A leucine near the C-terminus of the target, a bacterial hypervirulence-associated TUDOR domain-containing protein, offered its strand backbone for hydrogen bonding with the CDR3 loop of a 123-residue nanobody. Nothing here was measured: structures and binding effects alike were computational predictions.

Target sequence: MTEKHEPFSKGDRVAWNWGEGTGEATVVDTHTEDICLNIKGTDVKRRATPEDPAYTLRQDDGDRVLKSGSELTLIKKGDGK

Starting nanobody, numbered sequentially rather than by an antibody scheme: EVQLVESGGRLVRTGGSLRLSCAASGFTSSNFLMGWFRQAPGKEREVVAAILVSSGSTTHASFVKGRFTISRDNAKNTVYLQMNSLKPEDTAVYYCAATEVGKGRYFADAPYWGQGTQVTVSS

Co-folded model of the target and the binder:
């Protein structure tokens, strides 16, 4: 019945829509363990596991975003296989 | 239940234009990514363009850059694909698809698909 769900990979275009916030970005890194990154001087934390990784994303304006995979939807695979 | 119905596919000549429509019904929220895939004979289905329903933000595949434009009419809950400068390699069945955003979902694995509409581009 079901298709296998793959983690996101570097180069993928992803979207999120949480509350009033909506965004698109490109995946630049994958984290399979809990991660804390300093983004623009603020510590941003996400819980992460191999089954629900966190991702560093980059928006078109260059800003970094940290999101759990469960917040995302893959729009389009990147070519970076 | 979510239902998607495509229309507008037909035979056109190289260089021609065509607009596809996808009428949607049964959505329970605006938290959706909608868009178009295509599948040519013997090839894998590939994303053409997508639009976030809540914001109107769009993404287009690199192979259609400048030729195809996705848009949406919120009042009619209809998504369009304007296809200009058509080439024979655009010949395919075009599918409308929709998925809720989030939960690690892949647009290619969307739970909601239309039946497809044939676009044929002749020399």
């Amino acid at each position: 019945m079901t298709e296998k769900h793959e983690p996101f990979s570097k180069g993928d275009r992803v979207a999120w829509n949480w509350g009033e916030g909506t965004g698109e970005a490109t995946v630049v890194d994958t984290h399979t363990e809990d991660i804390c990154l300093n983004i623009k001087g603020t510590d941003v934390k996400r819980r992460a596991t191999p089954e629900d990784p966190a991702y560093t994303l980059r928006q078109d304006d260059g800003d970094r975003v940290l999101k759990s995979g469960s917040e995302l939807t893959l729009i389009k695979k990147g070519d970076g296989k | 239940e979510v239902q998607l119905v495509e229309s507008g596919g037909r035979l056109v000549r190289t260089g021609g234009s065509l607009r596809l429509s996808c009428a949607a019904s049964g959505f329970t929220s605006s938290n959706f990514l909608m868009g178009w895939f295509r599948q040519a004979p013997g090839k894998e289905r590939e994303v053409v363009a997508a639009i976030l329903v809540s914001s109107g933000s769009t993404t287009h595949a690199s192979f259609v850059k400048g030729r195809f434009t996705i848009s949406r009419d919120n009042a009619k809950n209809t998504v369009y694909l304007q296809m200009n400068s058509l080439k024979p390699e655009d010949t395919a069945v075009y599918y409308c698809a929709a998925t809720e955003v989030g939960k690690g979902r892949y647009f290619a694995d969307a739970p909601y698909w239309g039946q497809g509409t044939q676009v044929t581009v002749s020399s």

That leucine, Leu74, paired with the backbones of binder Arg105 and Phe107. Nearby, CDR1 met target Asn17 and Ile75, and CDR2 reached target Thr22 and Glu24. Each step made one swap in the incumbent, the best design up to that point.

V101Q, compared with the starting design, was predicted to reduce affinity. The CDR3 valine had rested against target Ala15, Trp16 and Asn17, whereas the glutamine variant could not be placed reliably. A longer, polar side chain may have suited that stretch of strand poorly.

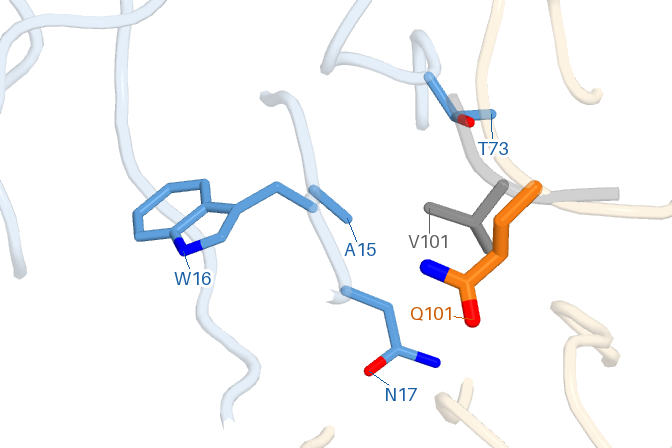
V101Q beside target Ala15, Trp16, Asn17 and Thr73, with the old side chain gray, the new one orange and the target's residues blue. Each close-up shows one of several predicted models, with close polar atoms joined by dashes; only those that persist from model to model count as bonds in the text.

The F107Y variant performed worse than the incumbent in the prediction. The phenylalanine had bonded to target Leu74 through its backbone, which tyrosine could also do, yet no dependable pose emerged. The contacts did not explain the cost of the added hydroxyl.

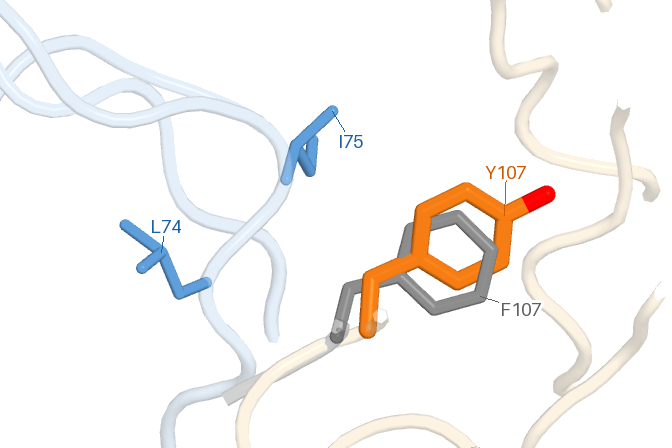
F107Y beside target Leu74 and Ile75.

For N31K, computed binding was higher, and the variant became the incumbent. The CDR1 asparagine had touched and hydrogen-bonded to target Asn17. Lysine gave up that bond but stayed against Asn17, reached Glu20 and bonded to the backbone of Gly19. Its length and positive charge plausibly suited this acidic target loop. Elsewhere, binder Val101 gained a backbone bond to target Asn17, and binder Thr59 lost its bond to target Glu24.

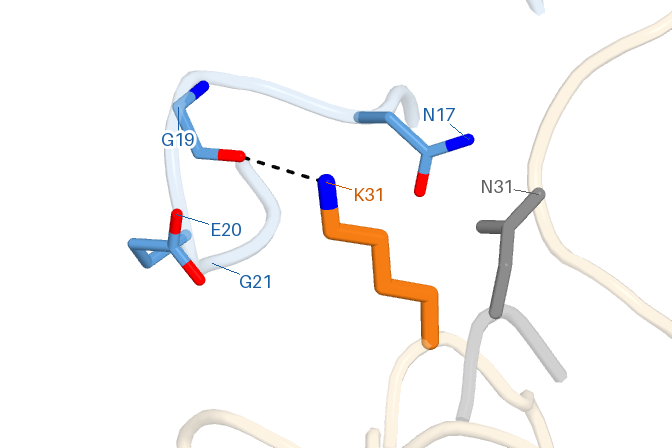
N31K with target Asn17, Gly19, Glu20 and Gly21.

As for K103T, the binder ended up with far worse predicted binding. This CDR3 lysine had no persistent target contact in the incumbent, and the threonine variant gave no trustworthy pose, so contacts offered no explanation. The loop's shape or charge may have depended on the lysine.

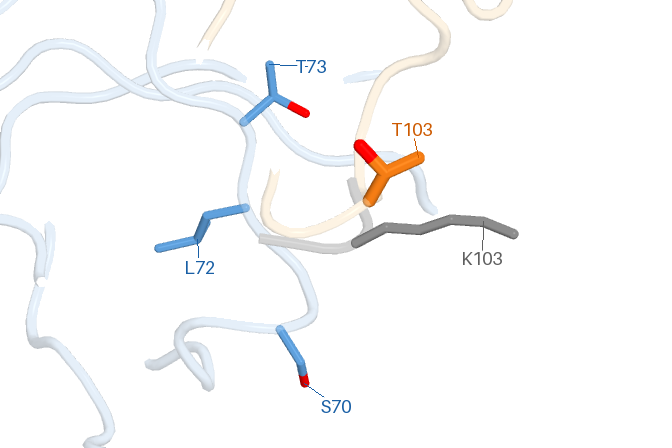
K103T near target Ser70, Leu72 and Thr73.

With G104V, modelled binding improved, and the swap was carried forward. Glycine had only grazed target Leu72, while valine bonded through its backbone to target Thr73. Since valine permits fewer backbone conformations, it may have steadied CDR3 against the strand. Binder Ser30 also gained a bond to the backbone of target Glu20, and binder Thr59 stopped packing against target Ile75.

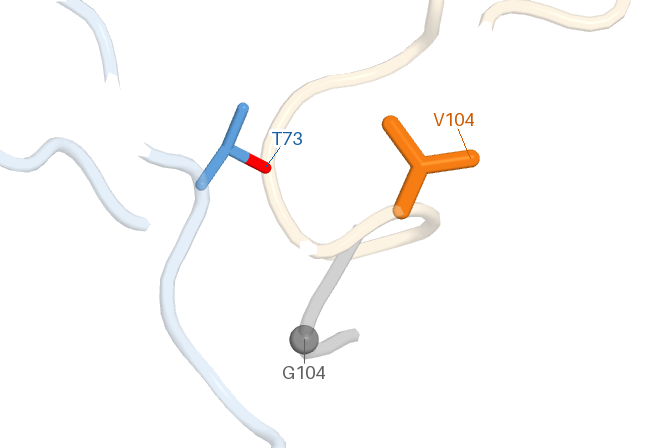
G104V beside target Thr73, with the old binder laid onto the new pose.

Carrying L52F, the binder was expected to bind less readily. The CDR2 leucine had lain against target Ala15 and Glu24, and phenylalanine kept both and added Ile75. Binder Val47 and Phe107 gained contacts, but binder Ser54 and Thr59 lost hydrogen bonds to the target backbone. The rigid ring may have been awkward to accommodate.

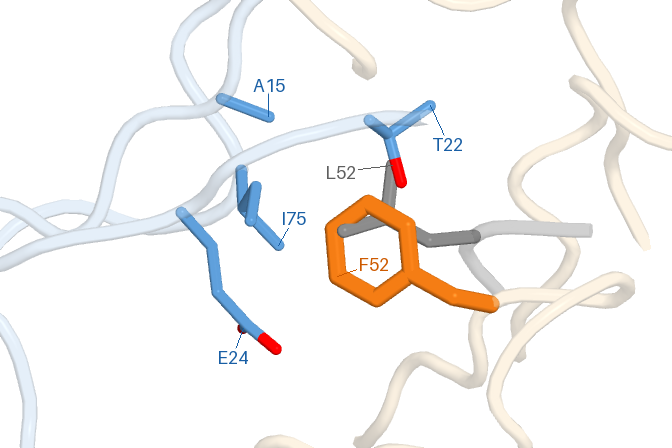
L52F among target Ala15, Thr22, Glu24 and Ile75.

R105T was predicted to lower affinity relative to the incumbent. The CDR3 arginine had packed against target His5 and Phe8 and bonded to the backbone of Glu6. Threonine kept Phe8 and the backbone pairing with Leu74, but was apparently too short for His5 and Glu6. New packing elsewhere did not compensate.

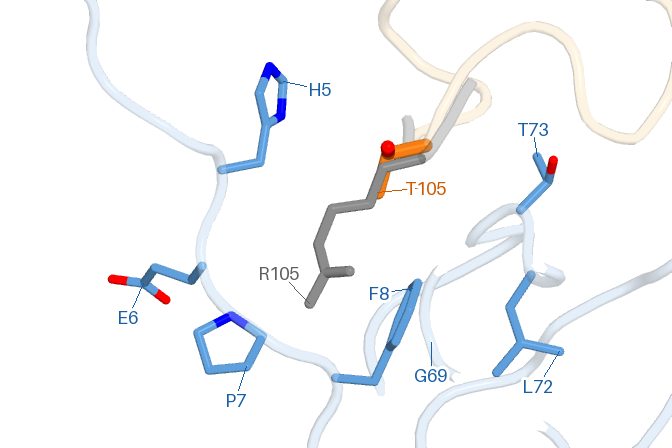
R105T with target residues including His5, Glu6, Pro7 and Phe8.

Against the target, the L52Y variant was computed to perform worse than the incumbent. Like phenylalanine, tyrosine added target Ile75 to the leucine's contacts, while binder Ser54 lost its hold on target Gly21 and the Thr22 backbone. The shared result pointed to aromatic bulk as the likely burden.

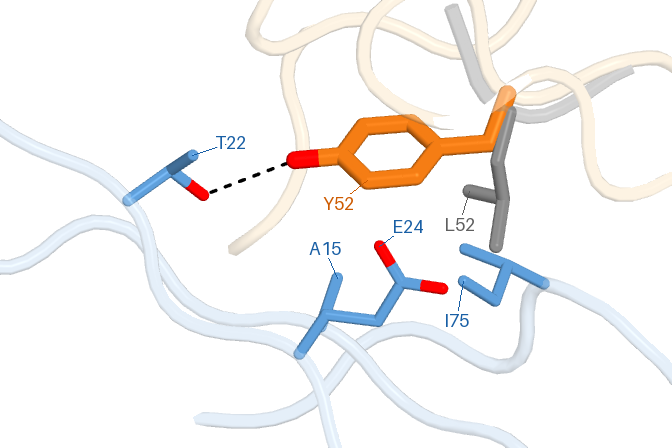
L52Y among target Ala15, Thr22, Glu24 and Ile75, with the old binder laid onto the new pose.

For L52M, predicted binding was steady, and leucine stayed. Methionine exchanged target Ala15 and Glu24 for Thr22. Binder Ser54 lost the same contacts as with the aromatic swaps, so those losses alone could not explain the earlier declines. A flexible chain seemed to fit where a ring did not.

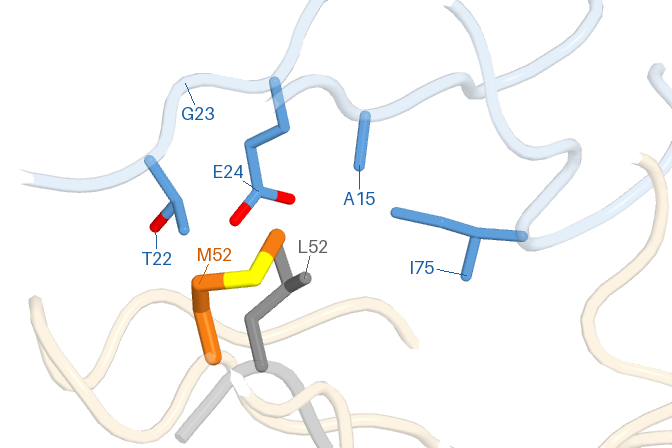
L52M with target Ala15, Thr22, Gly23, Glu24 and Ile75.

As for S30E, the modelled binder bound about as well as before, and the swap was not kept. The CDR1 serine's bond to the backbone of target Glu20 disappeared, and glutamate found no lasting partner. That bond was probably worth little, or was offset by new packing elsewhere.

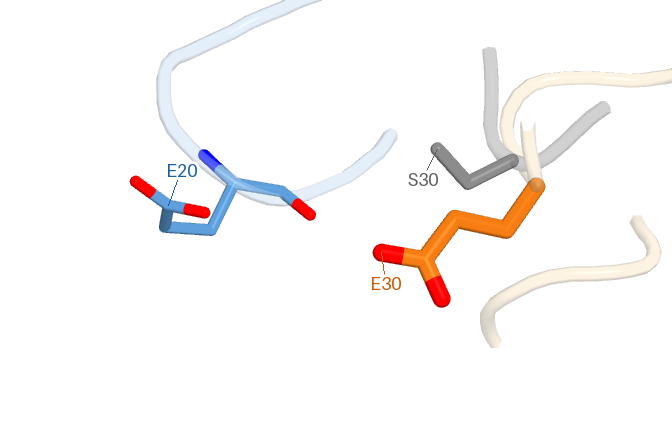
S30E near target Glu20.

With Y106H, computed binding weakened. Both CDR3 rings lay against target Leu74, so the contacts left the difference unexplained. The smaller, more polar imidazole may have covered the leucine less effectively.

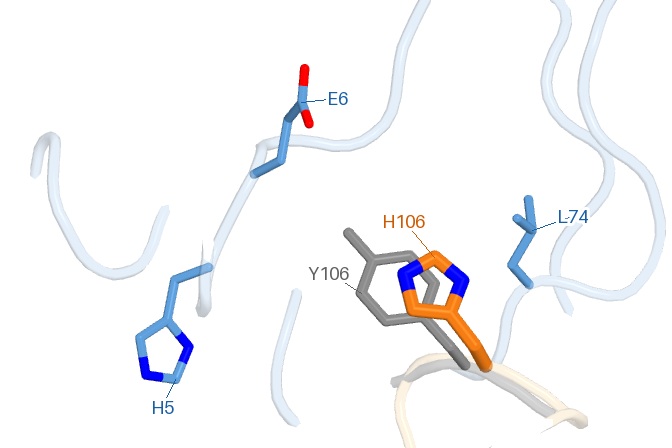
Y106H beside target His5, Glu6 and Leu74.

Bearing S30H, the binder was predicted to bind as before, and the incumbent stood. Histidine lost the serine's hydrogen bond and merely brushed target Glu20, Gly21 and Thr22. Together with the glutamate result, this suggested a tolerant position at the rim of the site.

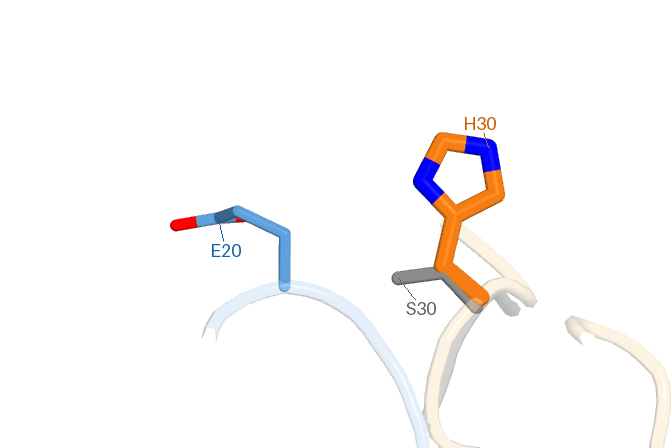
S30H near target Glu20.

R105K, set against the incumbent, was predicted to reduce affinity. Lysine preserved the positive charge, the packing against target His5 and Phe8, and the pairing with Leu74. Only the bond to the target's Glu6 backbone was lost, which implied that the reach and geometry of arginine's guanidinium group mattered beyond its charge.

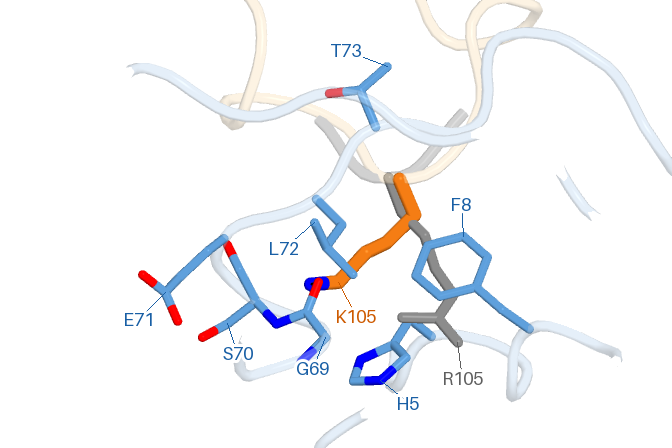
R105K with target residues including His5, Phe8, Gly69 and Leu72.

The S54A variant performed on par with the incumbent in the prediction and was not retained. The CDR2 serine had touched target Gly21 and bonded to both the backbone and side chain of Thr22, while alanine scarcely reached either residue. The hydroxyl's bonds may have done little more than repay the cost of removing it from water.

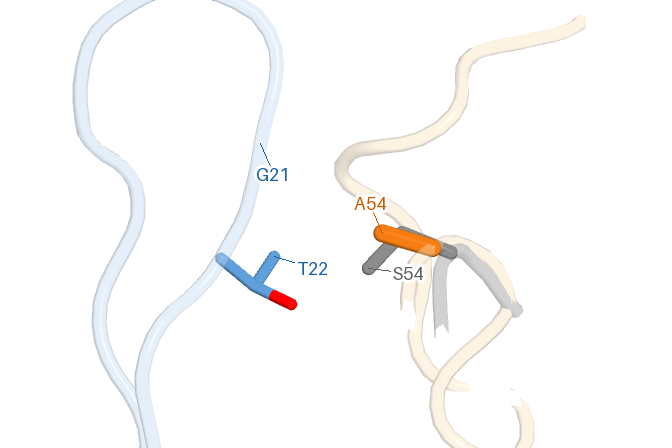
S54A beside target Gly21 and Thr22.

For V101N, modelled binding was far lower. Asparagine kept the valine's contacts with target Ala15 and Trp16 and its backbone bond to Asn17, but packed against Asn17 in place of Thr22. The contacts of CDR2 were also rearranged. As with glutamine, the probable cost was a polar amide in a place suited to hydrocarbon.

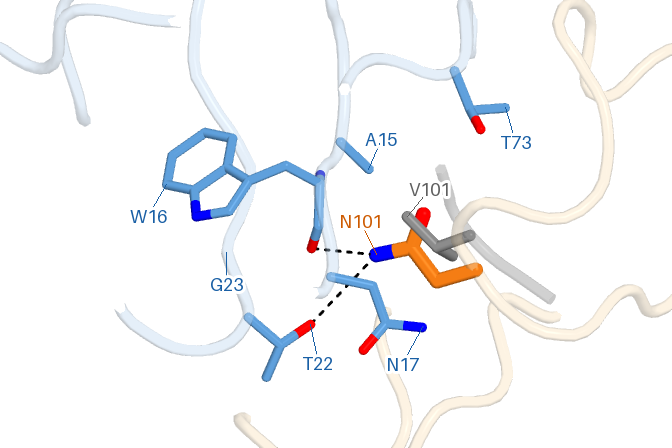
V101N among target Ala15, Trp16, Asn17, Thr22, Gly23 and Thr73.

As for L52Q, the binder ended up with about the same predicted affinity, and leucine again remained. Glutamine replaced packing against target Ala15 and Glu24 with hydrogen bonds to Thr22, Glu24 and the Gly23 backbone. The even trade suggested that shape mattered more than polarity at this position.

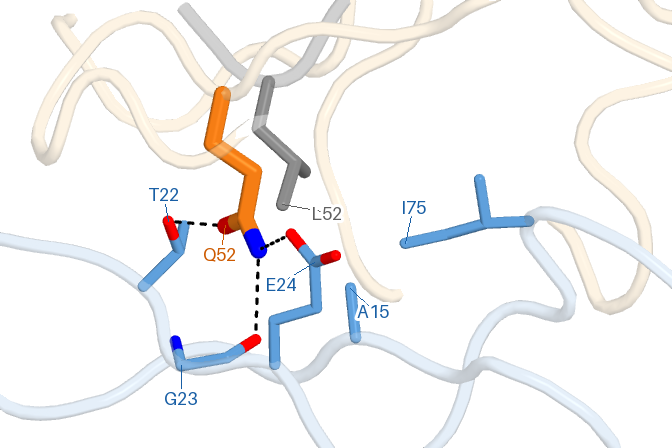
L52Q with target Ala15, Thr22, Gly23, Glu24 and Ile75.

With V101H, predicted binding weakened sharply. Histidine lost the valine's packing against target Ala15, Trp16 and Thr22, along with the backbone bond to Asn17. It settled against Asn17 and Trp18 as the binder's pose shifted. The ring was presumably both too large and too polar for the valine's place.

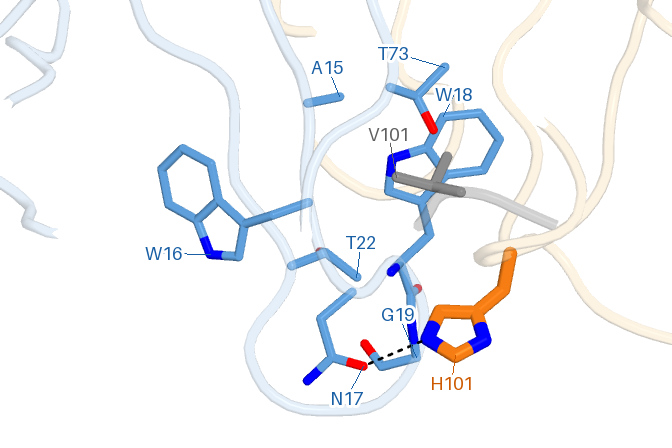
V101H with target residues including Ala15, Trp16, Asn17, Trp18 and Thr22.

Given S54D, the binder was computed to bind more readily, and it became the incumbent. Aspartate kept the serine's bonds to the backbone and side chain of target Thr22, and packed against Thr22 instead of Gly21. Binder Lys31 gained bonds to target Asn17 and the Trp18 backbone, as well as contact with Gly21, although binder Ser30, Leu52 and Thr59 gave up contacts. Since alanine had been neutral, the gain may have come from the carboxylate being a stronger acceptor than the hydroxyl, from the reseating of Lys31, or from both.

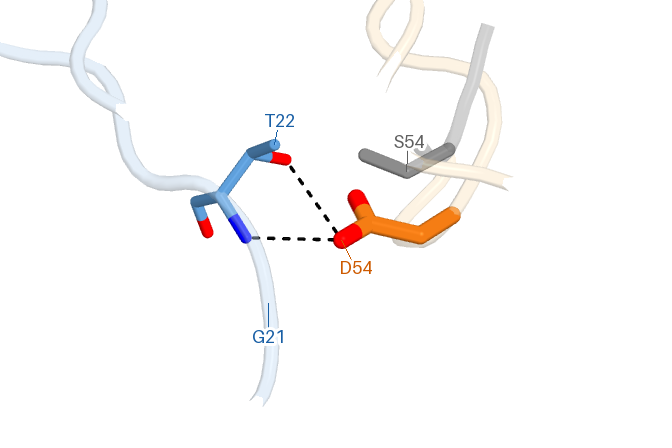
S54D beside target Gly21 and Thr22.

R105Y, compared with that incumbent, was predicted to reduce affinity. Tyrosine retained the contacts with target His5, Phe8 and Leu74 but, like threonine and lysine, lacked the bond to the Glu6 backbone. Binder Tyr106 picked up a bond to that backbone, evidently without making good the loss.

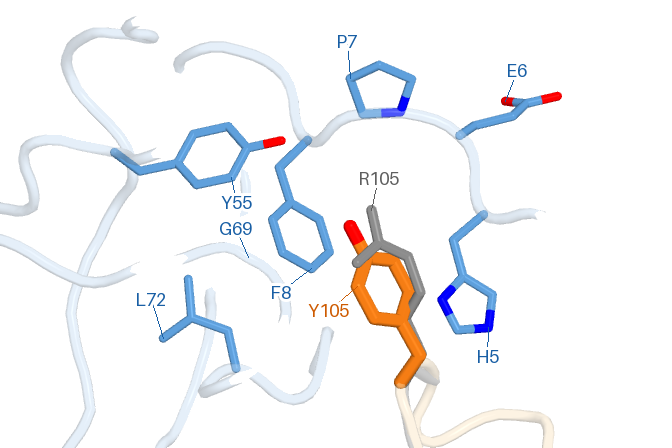
R105Y with target residues including His5, Glu6, Phe8 and Tyr55.

The best design overall was N31K/S54D/G104V. It was predicted to bind far better than the start, and its interface was modelled with confidence.

Final sequence: EVQLVESGGRLVRTGGSLRLSCAASGFTSSKFLMGWFRQAPGKEREVVAAILVDSGSTTHASFVKGRFTISRDNAKNTVYLQMNSLKPEDTAVYYCAATEVGKVRYFADAPYWGQGTQVTVSS

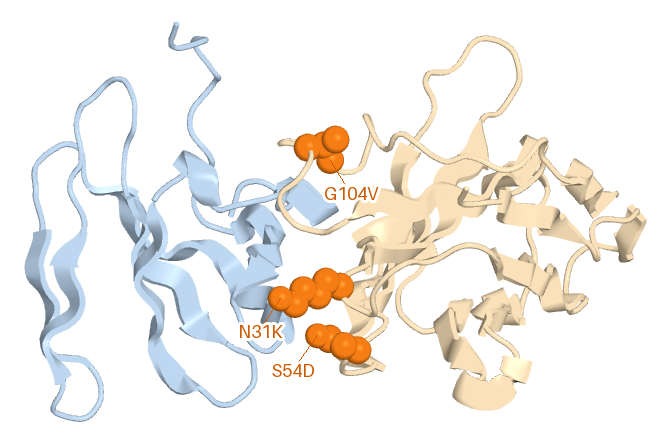
The whole final complex, with the target pale blue, the binder pale orange and the N31K/S54D/G104V side chains as orange spheres.

The predictions favored a binder whose CDR3 backbone lay along target Thr73 and Leu74, with valine preferred to glycine at binder position 104. Within that loop, they favored compact, nonpolar Val101 against the target strand from Ala15 to Asn17, Arg105 reaching the backbone of target Glu6, and Tyr106 covering target Leu74. Outside it, they favored a long, cationic Lys31 at the target's Asn17 to Thr22 turn and a hydrogen-bond-accepting Asp54 at target Thr22.

Binder position 30 tolerated both replacements tried, and position 52 accepted leucine, methionine or glutamine. The predictions disfavored aromatic rings at 52, polar or bulky side chains at 101, histidine at 106 and every tested substitute for Arg105. They also favored keeping Lys103 over threonine and Phe107 over tyrosine, although neither side chain had an evident partner in the final interface.